Q: What is the target, and where does the binder sit?

A: The target is MraZ, a transcriptional regulator from Chloroflexus. A 90-residue helical minibinder covers a patch of helices and loops where prolines, leucine and phenylalanine lie among charged residues. The structures are computed, and every change in binding is a prediction rather than a measurement.

Q: Here are the sequences.

Target: MLLGTWDVTLDEAGNLTLPIPLRPLLFPGVVVTRGFERCLHLCPEPFWRGLARRVSSLSLSGADERWLRRLLFADAHVLAIDEQATITLSESLRRYATLERHAVLVGMDQYLELWSPERWQECQATLLANAGRWSRRDWTVVGLAEGGISL

Starting binder: MSELLREYREAKPVILENLGGGQAVYNIANYAKFLMRRYGVDDSTEEIVRDVLELLEKLDPEEVEAFARELGLESKSEVIERIERILESR

Predicted complex (target, then binder):
């Protein structure tokens, strides 16, 4: 379980040292790709295999399905974690998520998101403003009643 | 207790609680390799290697075969061989 948030820093080459609590769960590496919002997804290998398999099973005839494939696969990078527990984010990925020196890693249970601090603050403000709406939603429609979210 | 052994013992239960079957043992092996490269090998290295292989031997054969298929391998023996190679690269 990848839970909680961590403030992290990137150097000028895009190197990010992983927080100590996350390291056992992420070795030997992660797949990094664009998130649906302007964030990045940092995916442990088993999560990535499931996500990629599911996206690859979509029909190629649908335009939305082809755009989803392009979003997730075209700029996906398989990154090894080095001896300093560091990964290197490409310039294109950093630009997509507007990452500079400071960033926020956000636990999503089975994967991580990486946000600029400013956009994460905006996301949190939106989340808090809509807190009552989440309690009124029927989560069975998205599969929560069936024992979790299949990705 | 060496730093290598201490960090191994701290990480092992976290991995086992979050991952299952062959995937958990695979991750433990890779993390042990990271620790050996970071801290160097010492007297605890043989204990750690033995512990990882023992975890693998205790897995249900069906779990190991399922993990082999996830990796694109043909059999349980190939999973074992891969884990052994990870641990030999000190």
């Amino acid at each position: 379980m990848l839970l909680g948030t961590w403030d992290v820093t990137l150097d000028e080459a895009g190197n990010l040292t992983l927080p100590i609590p996350l390291r056992p769960l992420l070795f030997p590496g992660v797949v990094v790709t664009r998130g649906f919002e302007r964030c990045l997804h940092l995916c442990p290998e088993p999560f990535w295999r499931g996500l990629a398999r599911r996206v690859s099973s979509l029909s190629l005839s649908g335009a939305d399905e082809r755009w989803l494939r392009r979003l997730l696969f075209a700029d996906a990078h398989v990154l090894a974690i080095d001896e300093q527990a560091t990964i290197t984010l490409s310039e294109s990925l950093r630009r997509y998520a507007t990452l500079e020196r400071h960033a926020v890693l956000v636990g999503m249970d089975q994967y991580l998101e990486l946000w600029s601090p400013e956009r994460w603050q905006e996301c949190q403000a939106t989340l808090l403003a809509n807190a009552g709406r989440w309690s009124r939603r029927d989560w069975t429609v998205v599969g929560l009643a069936e024992g979790g979210i299949s990705l | 207790m060496s730093e290598l052994l201490r960090e191994y013992r701290e990480a092992k239960p976290v991995i086992l609680e979050n991952l299952g079957g062959g995937q958990a043992v695979y991750n433990i092996a890779n993390y042990a390799k990271f620790l050996m490269r970071r801290y160097g090998v010492d007297d605890s290295t043989e204990e750690i290697v033995r512990d990882v292989l023992e975890l693998l031997e205790k897995l249900d054969p069906e779990e190991v075969e399922a993990f082999a298929r996830e990796l694109g391998l043909e059999s349980k023996s190939e999973v074992i061989e891969r884990i052994e190679r990870i641990l030999e690269s000190r």

Each mutant is built on and compared with the reference, the best design so far. Binder Y31, in helix 2, rests against target R23, P24 and F27. What does Y31->W do?

A: It is expected to reduce affinity greatly. No reliable binding pose emerges, perhaps because the larger ring does not fit.

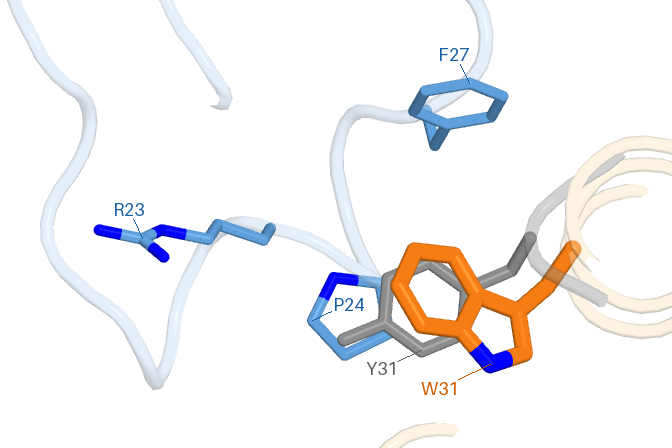
Y31->W near target R23, P24 and F27, with the old side chain gray, the new one orange and target residues blue. Each close-up shows one of several predicted models, with close polar atoms joined by dashes; only those that persist from model to model count as bonds in the text.

Q: In binder helix 4, F67 grazes target R49 and E70 forms a salt bridge with it. What about F67->V with E70->R?

A: A large reduction in affinity is expected. V67 has no steady target contact. R70 pairs with target E45 but sits near the positive R49, which loses its hydrogen bond to binder Q23. Repulsion may contribute, though the substitutions are not separated.

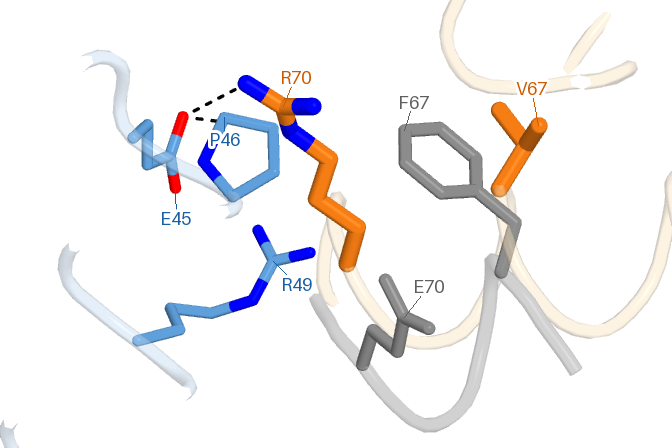
E70->R and F67->V with target E45, P46 and R49.

Q: Binder F34, in helix 2, touches target F27, E83 and A85. How does F34->Y fare?

A: This mutant is expected to enhance affinity and becomes the reference. The ring keeps those contacts, and a new hydrogen bond to target R23, made possible by the hydroxyl, probably explains the gain.

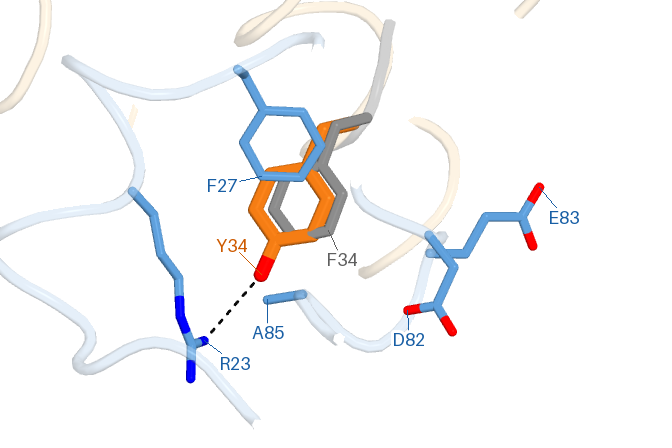
F34->Y with target R23, F27, D82, E83 and A85.

Q: Binder Q23, in helix 2, lies against target P46 and hydrogen-bonds to R49. And Q23->F?

A: Affinity is expected to fall sharply, and the binder cannot be placed with confidence. Phenylalanine is bulkier and cannot replace the amide's hydrogen bond, either of which could matter.

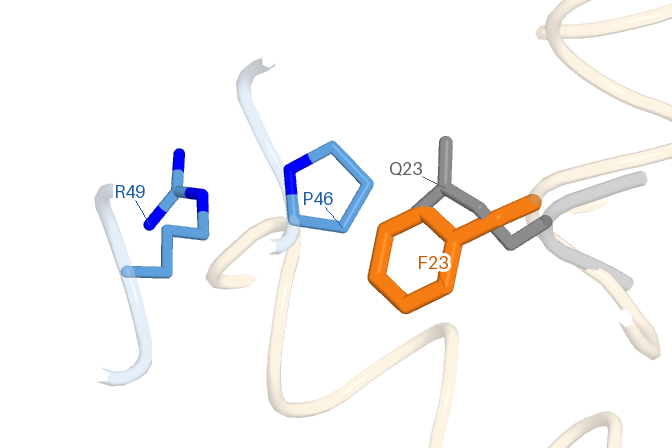
Q23->F with target P46 and R49.

Q: Binder V14, in helix 1, touches target L25, while binder E70 pairs with target R49. What follows from V14->H with E70->W?

A: Together they are expected to reduce affinity greatly. The pose becomes uncertain. The cause could be a polar ring at a hydrophobic contact, the loss of the acid, or both.

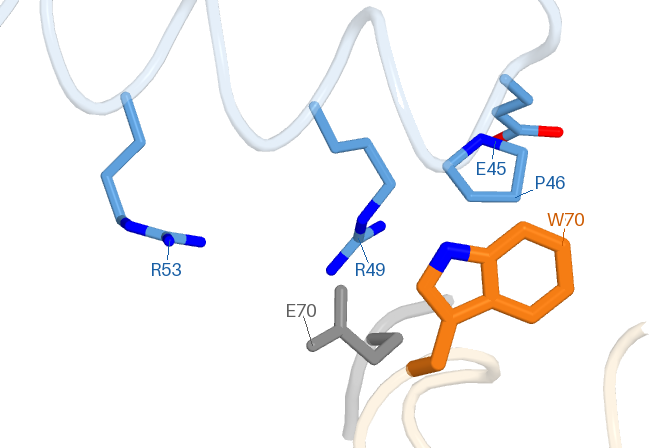
E70->W with target E45, P46, R49 and R53.

Q: Binder N27, in helix 2, hydrogen-bonds to the backbone of target F27. What does N27->S do?

A: It is expected to reduce affinity. Serine only brushes F27, so in this setting the shorter side chain seems to reach the backbone poorly.

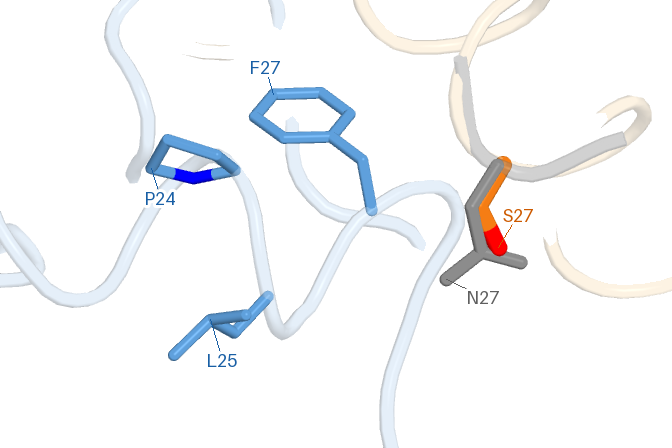
N27->S with target P24, L25 and F27.

Q: What if the binder's salt bridge to target R49 is changed through E70->Q?

A: Reduced affinity is expected. Glutamine still hydrogen-bonds to R49, which suggests that the negative charge adds something a neutral partner cannot.

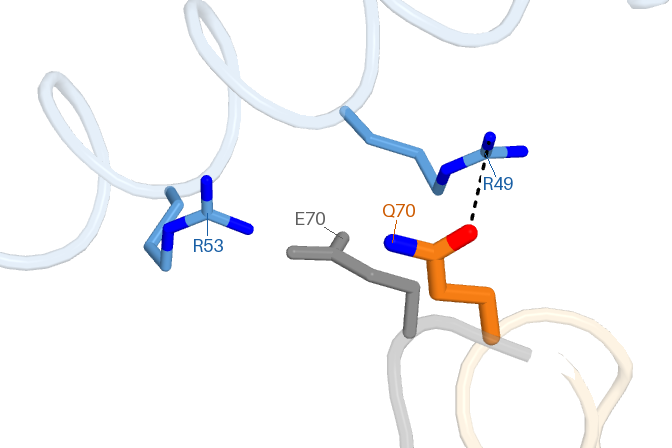
E70->Q with target R49 and R53.

Q: Binder I15, in helix 1, contacts target P24. Binder Y34 bonds to target R23 and touches F27, E83 and A85. How about I15->Y with Y34->F?

A: The pair is expected to reduce affinity greatly, and no dependable pose is found. It undoes the earlier gain at position 34, and a ring at 15 may also crowd P24.

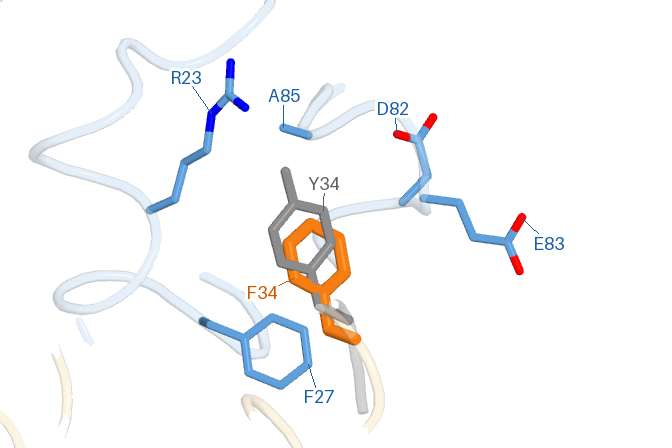
Y34->F with target R23, F27, D82, E83 and A85.

Q: Binder N30, in helix 2, sits against target P28. What happens with N30->R?

A: A steep drop in affinity is expected. With no trustworthy pose, contacts cannot explain it, though a long, charged side chain may suit the proline surface poorly.

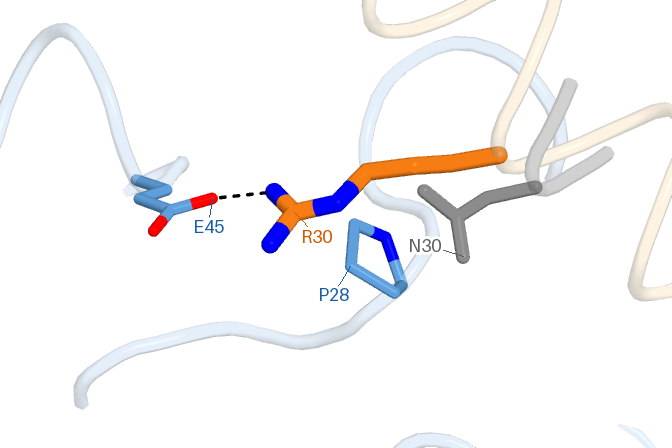
N30->R with target P28 and E45.

Q: In the reference, binder R37 in helix 2 touches target E83 and forms a salt bridge with it. And R37->Y?

A: That substitution is expected to reduce affinity. Tyrosine still touches E83 but cannot pair with its charge, the likely cost.

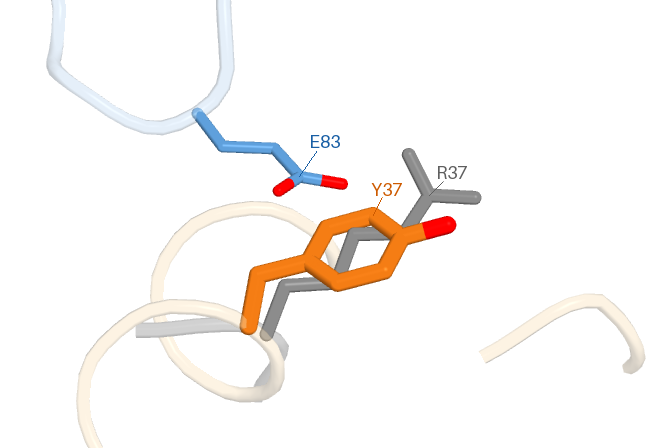
R37->Y with target E83.

Q: Binder Y34 meets target R23, F27, E83 and A85, whereas binder K76, in helix 5, has no stable target contact. What of Y34->A with K76->Y?

A: This mutant is expected to reduce affinity severely. Its placement is unresolved. Removing the well-packed ring is the likelier cause, but neither substitution appears alone.

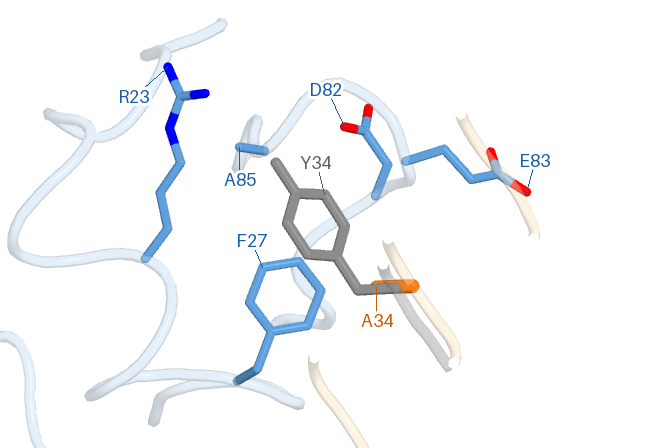
Y34->A with target R23, F27, D82, E83 and A85.

Q: Returning to binder N30 and its contact with target P28, what does N30->Y do?

A: Affinity is expected to decline. Tyrosine touches P28, but binder Y26 no longer does, so the two large rings may compete for one proline.

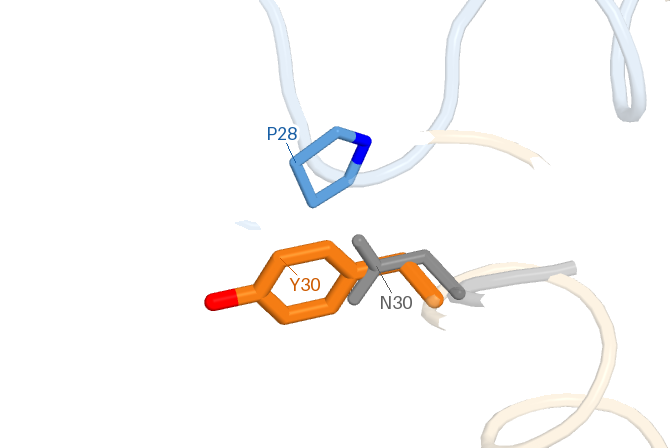
N30->Y with target P28.

Q: Binder Q23 engages target P46 and R49, and binder R37 pairs with target E83. What about Q23->L with R37->Y?

A: They are expected to reduce affinity greatly. The binder adopts a different pose, with L23 against target M1 and Y37 against target F27. Since R37->Y alone costs less, losing the glutamine probably adds to the damage.

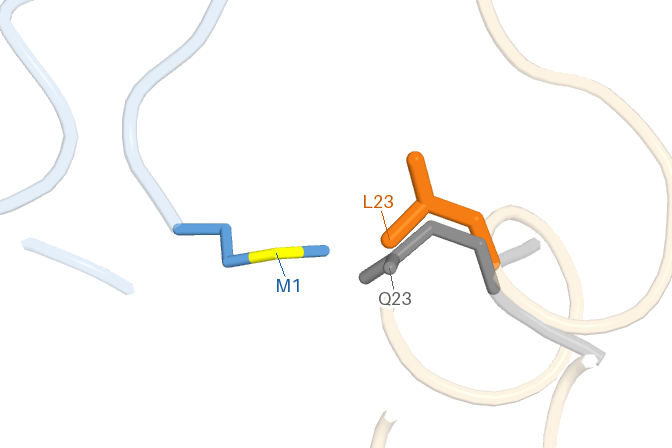
Q23->L with target M1, the old binder laid onto the new pose.

Q: Binder A11, in helix 1, rests on target P24. How does A11->M fare?

A: Much lower affinity is expected. Methionine still touches P24, but binder Y34 loses its bond to target R23 and its contact with A85, and binder R37 loses its salt bridge. The added bulk may push helix 2 out of position.

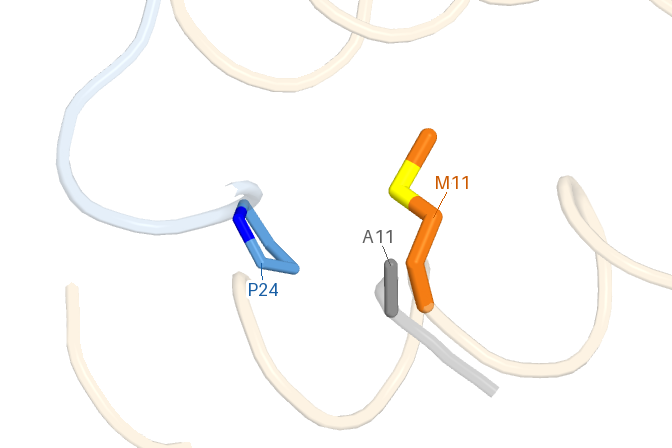
A11->M with target P24.

Q: Binder I15 also touches target P24. What does I15->F do?

A: It is expected to reduce affinity sharply, leaving no convincing pose. As with the mutant carrying tyrosine here, an aromatic ring may be too large.

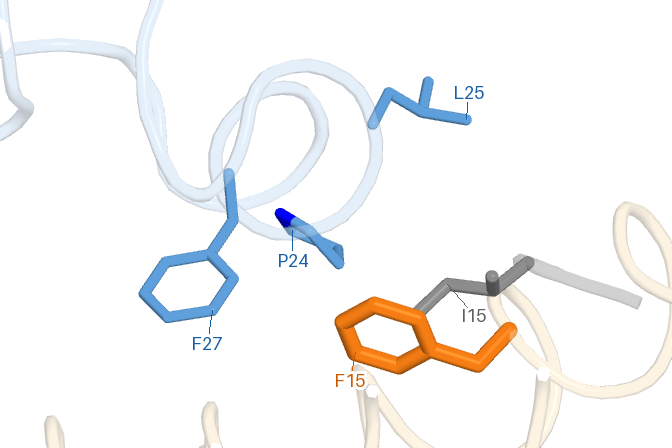
I15->F with target P24, L25 and F27.

Q: Binder N27 bonds to the backbone of target F27, and binder N30 touches target P28. What about N27->S with N30->H?

A: The combination is expected to enhance affinity and becomes the reference. S27 now makes the backbone hydrogen bond, and H30 lies against both target F27 and P28. Binder Y34 gains contact with target D82 but loses its bond to R23, while binder R38 bonds to the backbone of target E83.

Because N27->S alone is unfavorable, histidine appears to make the difference, perhaps by seating the helix so that serine can reach. Whether it would help without serine is unknown.

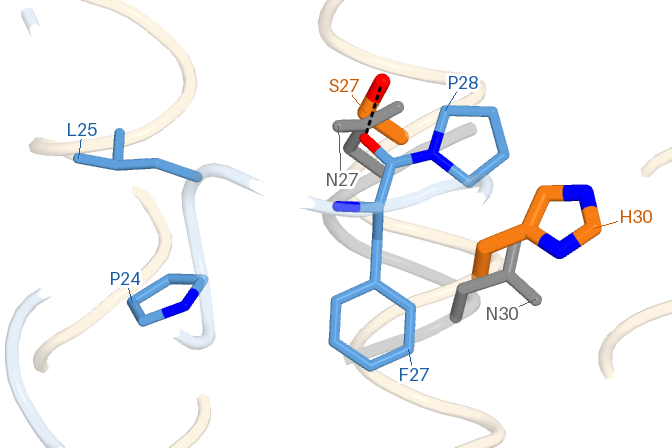
N27->S and N30->H with target P24, L25, F27 and P28.

Q: Which design is best overall?

A: The one carrying F34->Y, N27->S and N30->H. It is expected to enhance affinity greatly over the start, and its interface is predicted with confidence.

Final binder: MSELLREYREAKPVILENLGGGQAVYSIAHYAKYLMRRYGVDDSTEEIVRDVLELLEKLDPEEVEAFARELGLESKSEVIERIERILESR

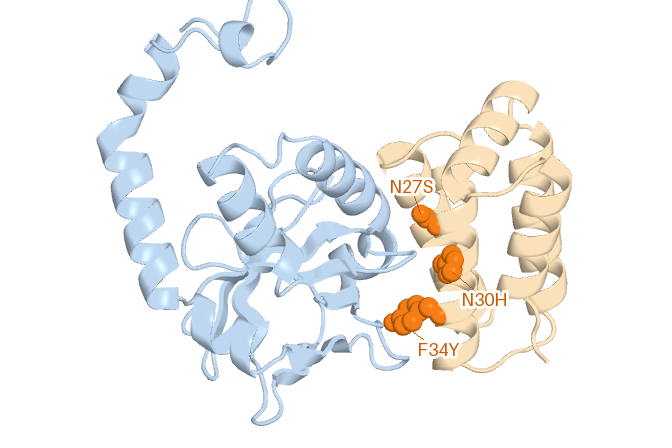
The final complex, with the target pale blue, the binder pale orange and side chains that differ from the start as orange spheres.

Q: What does this target want from a binder?

A: The predictions favor compact, nonpolar side chains on binder helix 1, with A11, V14 and I15 covering target P24 and L25. On helix 2, they favor tyrosines at 31 and 34 around target F27, and histidine at 30 against target P28 when paired with serine at 27. Binder N18 and Y26 also make contacts, but no mutant probes them.

Target R49 appears best served by an amide at binder position 23 and an acid at 70. Arginine is preferred to tyrosine at binder position 37, although its salt bridge is not among the final contacts.

The predictions argue against extra bulk at binder positions 11, 15 and 31, arginine or tyrosine at 30, hydrophobic replacements at 23, and removing the negative charge at 70.